The target is a type III pantothenate kinase from Eubacteriales.

Target sequence: MYPTVLVIDIGNTNMEFGVFVGDSLQHKFRLSTNKAITSDELGLSVTQFFALNGLDRFQVQDIVISSVVPQLNYTVQNMVRKYFDKEALLVGENLPVDIVNRYGNPSEVGADRLVTAVAACHKYGAPLIVVDFGTATTFDVVDCDGAYLGGAIYPGLKISMDALVERTAKLPRVEIEVPETGAIGVSTVTSMQSGIIYGYAGAVSNIVEKLSQQLGAPAKVVGTGGLAKTVGQEYHNFCAIDKTLILDGIKLLYDRHISRQRGC

Starting binder sequence: DEDEAELEELRRRNEAAALEAARRHGLDILDLHTTAEFDDDDDDIIVINAEVRLRRPDGDVTIYSEARFKRASQ

All structures and effects on binding described here were predicted by a model, not measured in a laboratory.

The first variant was L27N + D58K. The binder's loop residue L27 lay against target Q48 and L52, while its D58 sat near the like-charged target E41. The pair was predicted to be very harmful. Binder N27 hydrogen-bonded to target Q48 and binder K58 formed a salt bridge with target E41, but position 27 lost target L52. That nonpolar contact may have mattered more than the new polar ones.

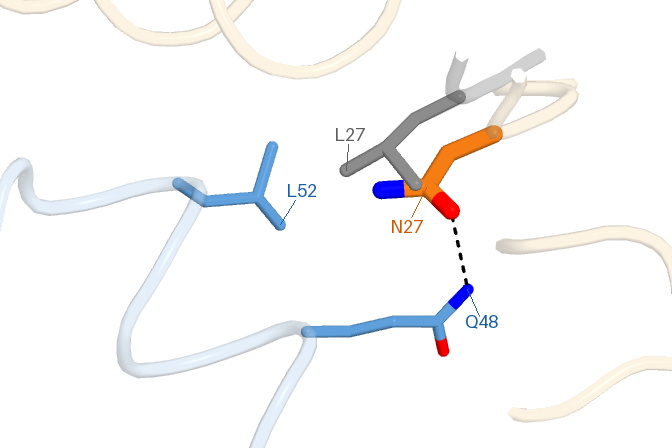
L27N beside target Q48 and L52, with the old side chain in gray, the new one in orange and target residues in blue. The close-ups each come from a single predicted structure, whose polar contacts are dashed; only those that persist from model to model count as bonds in the text.

In A22F + E66S, A22 of the binder's first helix had only grazed target L52, whereas E66, on its third strand, lay along target K28 and paired with its backbone. This was computed to be strongly unfavorable. The binder could not be placed reliably, so contacts offered no explanation.

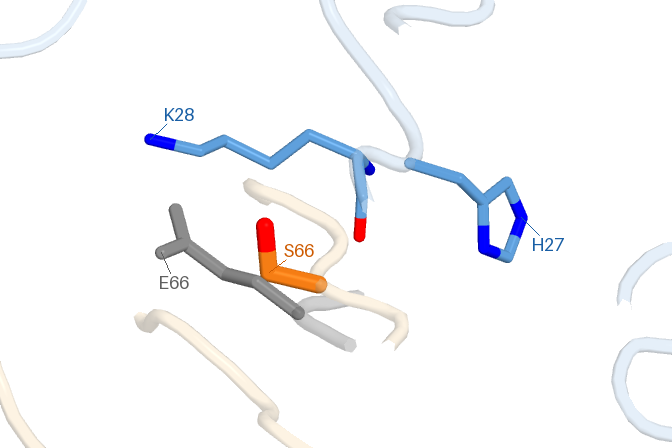
E66S near target H27 and K28, overlaid on the working design's pose.

S65F + E66W put aromatic rings at neighboring positions of the third strand, where binder S65 had rested on target F29 and F49 and binder E66 on target K28. The prediction was that this was very harmful. The binder docked differently, with its F65 against target S45, Q48 and L52 and its W66 lacking a consistent partner. The rings were probably too bulky for the original strand pairing.

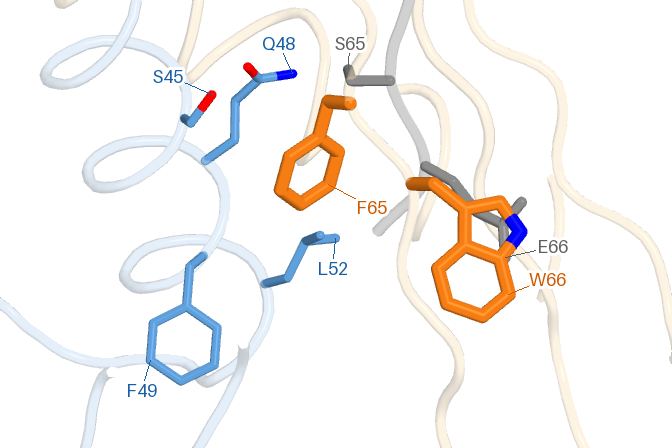
S65F + E66W with target S45, Q48, F49 and L52, the earlier binder overlaid on the variant's pose.

Next came L54R + Y64L. On the binder's second strand, L54 had touched target Q48; on its third, Y64 had leaned on target R30 and shared backbone hydrogen bonds with it. The variant was computed to be highly unfavorable. In an altered pose, binder L64 paired with target S32 instead, and binder R54 only brushed target E41. Either change could have upset the strand alignment.

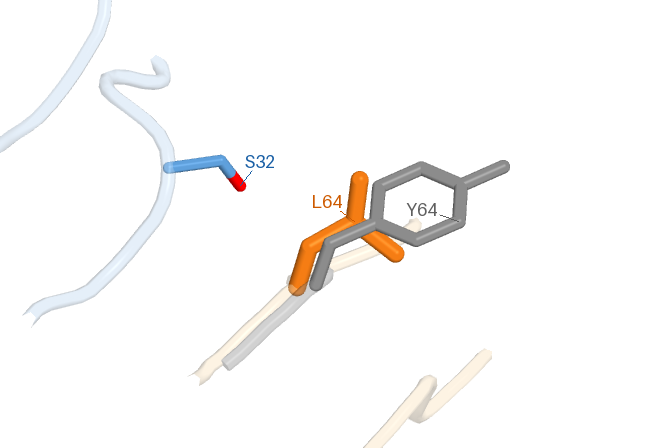
Y64L beside target S32, with the earlier binder superimposed on the variant's pose.

D40E + V52E changed binder D40, a loop residue salt-bridged to target K229, and binder V52, a second-strand residue touching target L52. Together they were predicted to be harmful. Binder E40 kept the salt bridge, but binder E52 scarcely reached the target leucine. A carboxylate beside that nonpolar surface was the likelier cost.

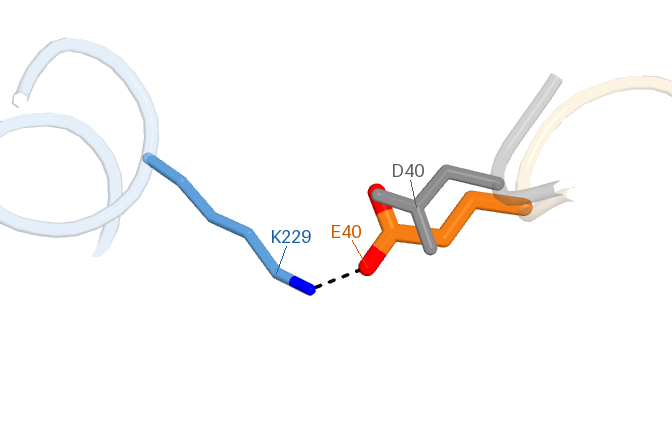
D40E next to target K229.

D41M + S65V replaced a binder loop aspartate that just reached target I241 and D242, along with the serine facing target F29 and F49. The result was computed to be unfavorable. Binder M41 made fuller contact with both its neighbors, while binder V65 kept target F49 but lost F29. A branched side chain may have fitted poorly so close to the target's strand.

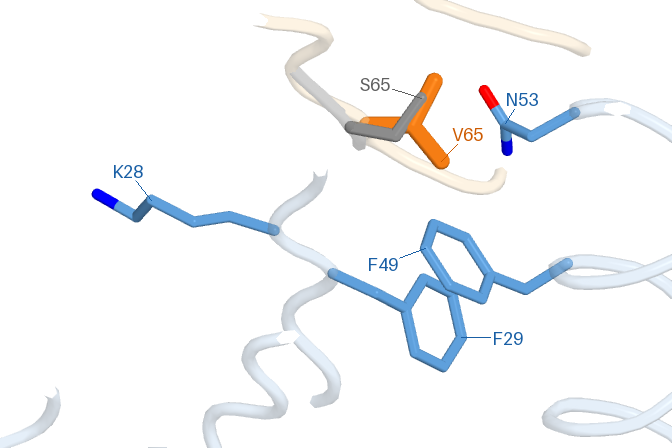
S65V among target K28, F29, F49 and N53.

L27R + R56K altered the binder leucine covering target Q48 and L52, and binder R56, a loop residue that lay on target L44 and hydrogen-bonded to target S45 and Q48. This combination was predicted to be severely harmful. No dependable docking emerged. Position 27 had again turned polar, a plausible cause, though the lysine's share was unknown.

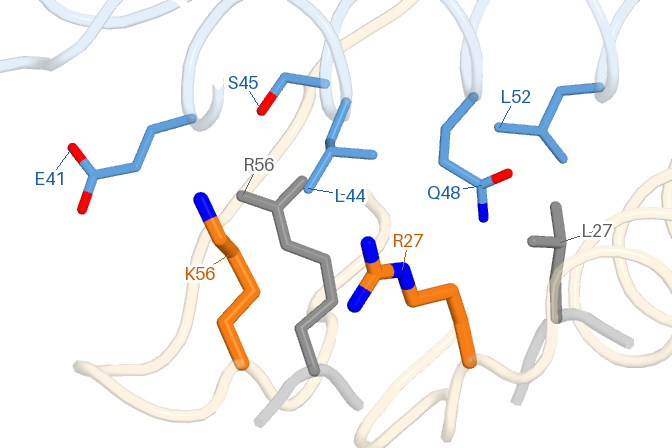
L27R + R56K with target E41, L44, S45, Q48 and L52.

In V52I + E66F, the binder valine against target L52 was enlarged and the binder glutamate along target K28 became aromatic. The computed effect was strongly unfavorable. The binder's position was left uncertain. Removing the acid beside the target lysine seemed more suspect than adding a methyl group.

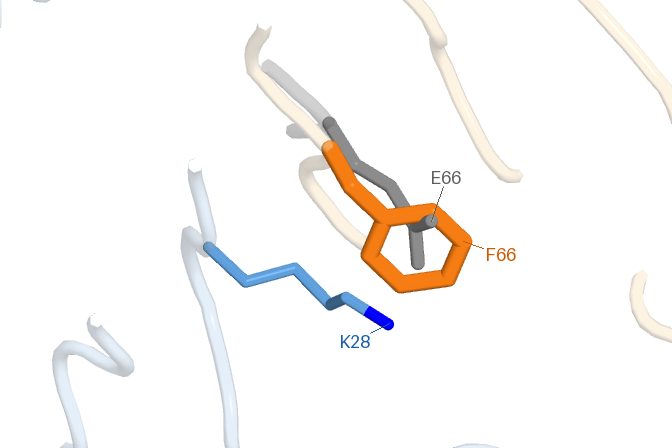
E66F beside target K28, superimposed on the working design's pose.

D41W + E66Y changed the binder aspartate at the edge of target I241 and D242, and again the glutamate paired with target K28. It was predicted to be very harmful. The model found no convincing placement. Different partner changes had now accompanied the loss of binder E66 with the same result, suggesting that the glutamate mattered.

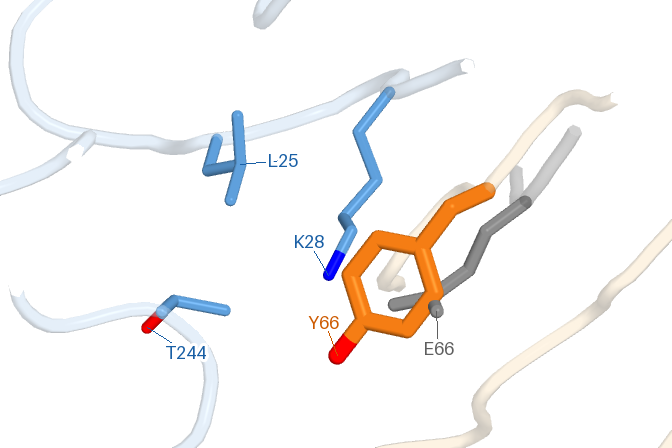
E66Y near target L25, K28 and T244, overlaid on the working design's pose.

I29F + R68K involved binder I29, a loop residue skimming target L52, and binder R68 on the third strand. The arginine lay against target L25 and Q26, hydrogen-bonded to the backbone of the former and paired backbones with the latter. The changes were computed to be highly unfavorable. The binder shifted, and neither new residue held a lasting contact. Lysine kept the charge but perhaps could not replace arginine's hydrogen bonding; the new ring may also have interfered.

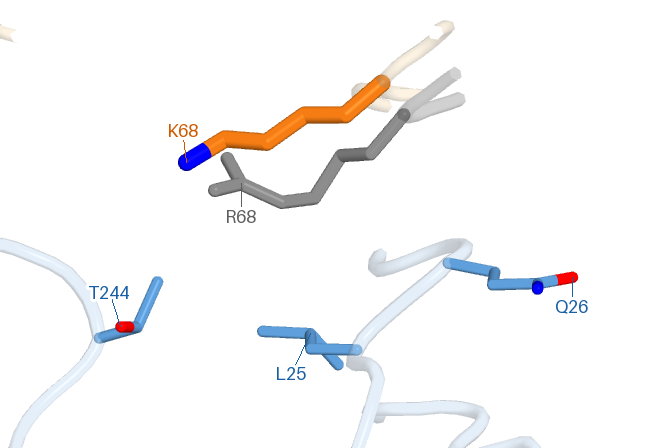
R68K with target L25, Q26 and T244.

D41L + V52I changed the binder aspartate near target I241 and D242 and the binder valine against target L52. This pair was predicted to be helpful, and it became the working design. Binder L41 settled against target D242, binder I52 retained target L52, and binder E66 gained a salt bridge to target K28. Removing an acid beside an acid and enlarging a nonpolar contact could both have contributed. With V52I acceptable here, E66F looked more clearly responsible for the earlier result.

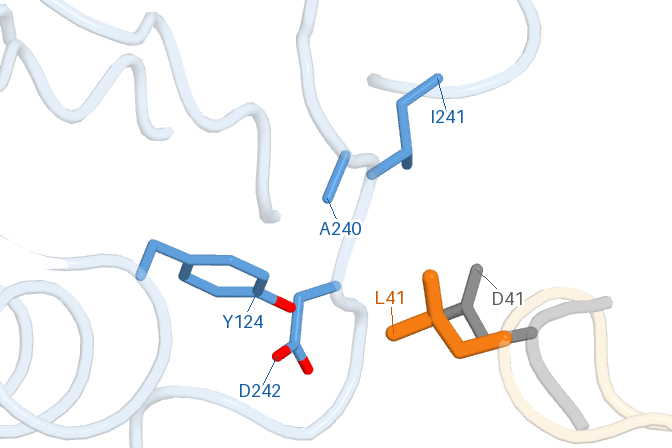
D41L among target Y124, A240, I241 and D242.

R56Q + R68F removed the binder arginines that met target L44, S45 and Q48 on one side and target L25 and Q26 on the other. Relative to the new working design, this was computed to be strongly unfavorable. No trustworthy pose resulted. Phenylalanine cannot donate side-chain hydrogen bonds, which may have mattered at position 68, but the changes were not separated.

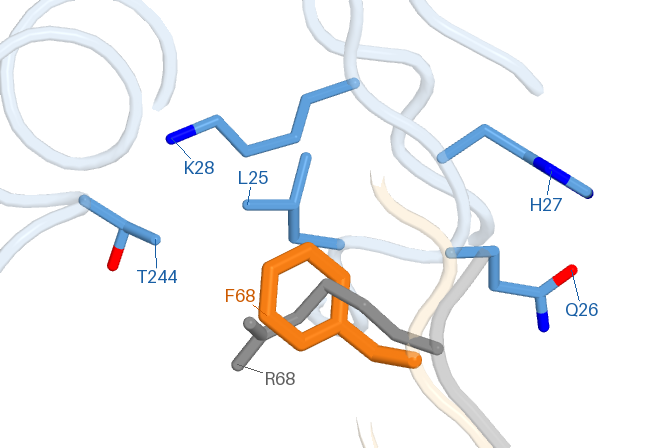
R68F near target L25, Q26, H27, K28 and T244, laid over the working design's pose.

A18N + E66V changed binder A18, a first-helix residue in marginal contact with target L52, and binder E66, now salt-bridged to target K28. The model predicted a very harmful effect. It could not settle on a binding mode. Valine suits strands, so the missing charge was a likelier problem than backbone preference, although the asparagine could also have played a part.

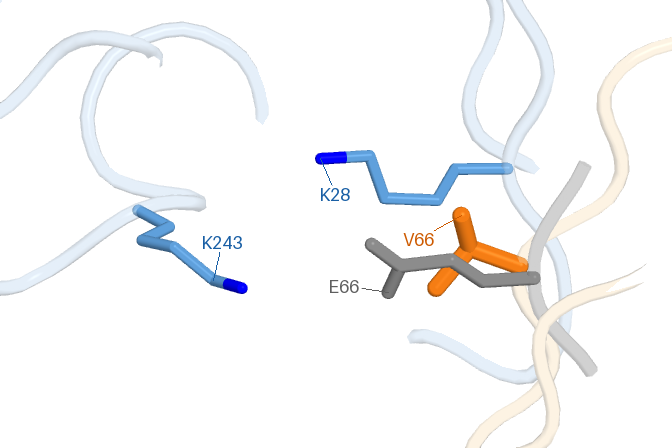
E66V with target K28 and K243, overlaid on the working design's pose.

D58P + S65R replaced the binder aspartate near target E41 and the binder serine over target F29 and F49. The variant was computed to be highly unfavorable. Binder P58 had no regular partner, while binder R65 still touched both rings. A long, charged side chain probably suited that tight aromatic site poorly, and proline may have strained the loop.

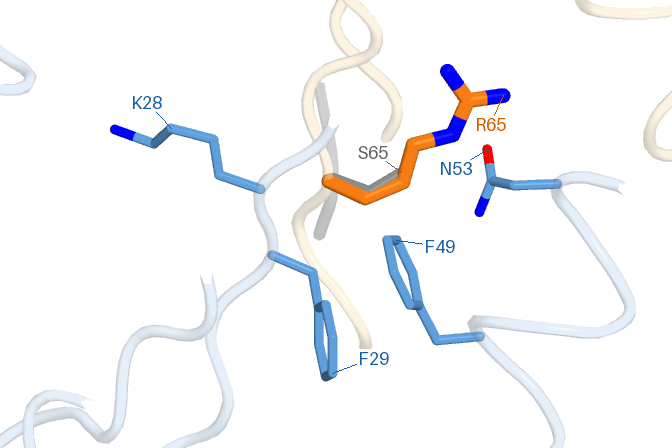
S65R among target K28, F29, F49 and N53.

F38P + L41D changed binder F38, a first-strand residue with no consistent target contact, and returned the leucine against target D242 to aspartate. This was predicted to be harmful. Binder D41 hydrogen-bonded to the backbone of target K243 but sat near the like charge of target D242, and the salt bridge from binder E66 to target K28 disappeared. Repulsion was a reasonable explanation, though binder P38, still without a partner, could have disturbed its strand.

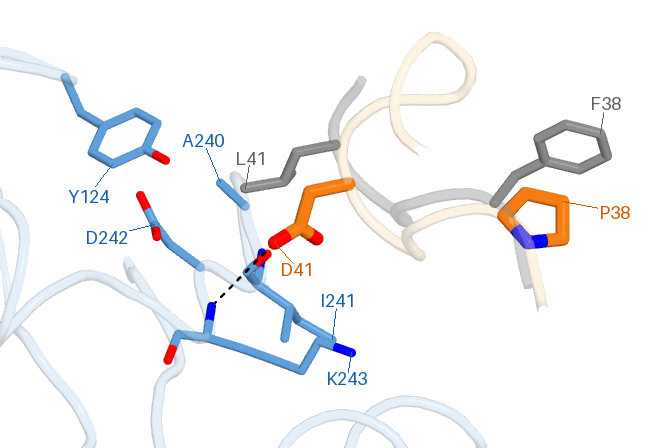
F38P + L41D with target Y124, A240, I241, D242 and K243.

L27I + S65G reshaped the binder leucine on target Q48 and L52 and removed the serine side chain facing target F29 and F49. The pair was computed to be favorable and was carried into the working design. Binder I27 kept the leucine's contacts, and binder G65 only lightly met target K28, F29 and F49. Binder I63, already on target F29, now also reached target L31 and S45, and binder R56 added a hydrogen bond to the backbone of target E41. Glycine may have let the strand sit closer, consistent with the larger residues tried there, though the isoleucine might share the credit.

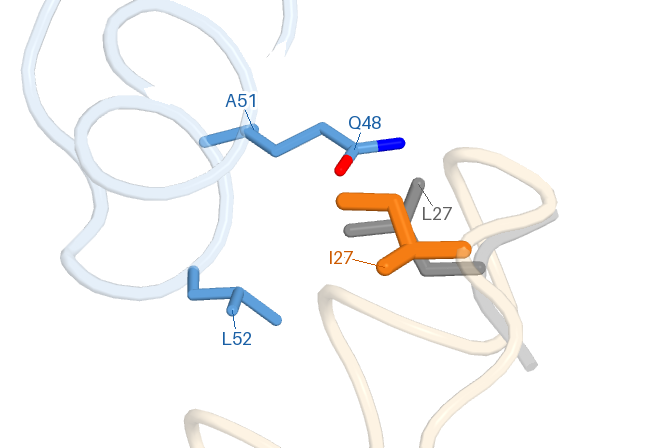
L27I beside target Q48, A51 and L52.

H25L + R68K changed binder H25, which rested on target A51 from the first helix, and the binder arginine holding target L25 and Q26. The predicted effect was severely harmful. The binder adopted another orientation, with its L25 against target L44 and Y83 and its K68 near the like-charged target K243. Both variants containing R68K had moved the binder, suggesting that positive charge alone was insufficient there.

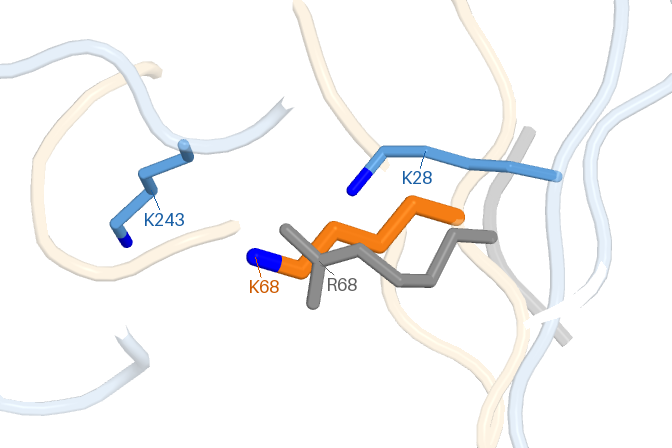
R68K near target K28 and K243, with the earlier binder overlaid on the variant's pose.

A18S + R56S changed the binder alanine bordering target L52 and the binder arginine engaging target E41, L44, S45 and Q48. This was predicted to be harmless but no improvement, so the working design stood. Binder S18 hydrogen-bonded to the backbone of target L52, while binder S56 kept only a faint contact with target L44. Either the new bond offset the loss or R56 mattered less than its contacts implied. Its earlier replacements may therefore have suffered mainly from their partners, L27R and R68F.

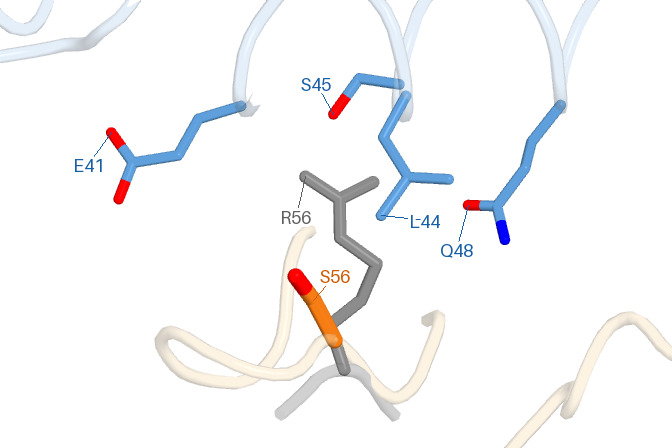
R56S with target E41, L44, S45 and Q48.

The best design overall carried L27I + D41L + V52I + S65G. It was computed to be far more favorable than the start, with a confidently modelled interface.

Final binder sequence: DEDEAELEELRRRNEAAALEAARRHGIDILDLHTTAEFDDLDDDIIVINAEIRLRRPDGDVTIYGEARFKRASQ

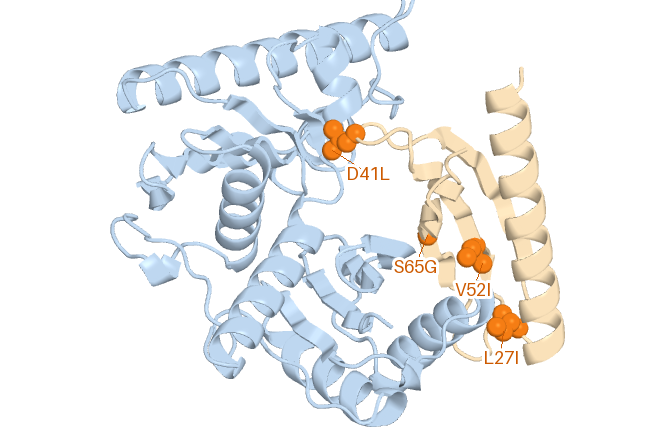
The whole final complex, with the target in pale blue, the binder in pale orange and side chains that differ from the start as orange spheres.

The predictions favored a binder whose third strand paired with the target's strand through binder Y64, E66 and R68, opposite target R30, K28 and Q26. Glutamate at 66 and arginine at 68 looked most worth keeping, since every variant replacing either was predicted to be very harmful. Binder position 65, facing target F29 and F49, did best as glycine, with binder I63 filling the nonpolar surface nearby.

Against the target helix bearing Q48, F49, A51 and L52, the predictions favored aliphatic residues: isoleucine at binder positions 27 and 52, supported by binder A21 and L54, with binder H25 alongside. At the other edge, they favored leucine at binder position 41 beside target D242, while an acid at 40 maintained the salt bridge to target K229. Binder R56 appeared replaceable, at least alongside A18S.

The predictions argued against bulk at binder position 65, polar or charged residues at 27 and 52, and an acid at 41. New hydrogen bonds or salt bridges did not by themselves signal better predicted binding. Because every variant combined changes, all these single-position preferences remain inferences.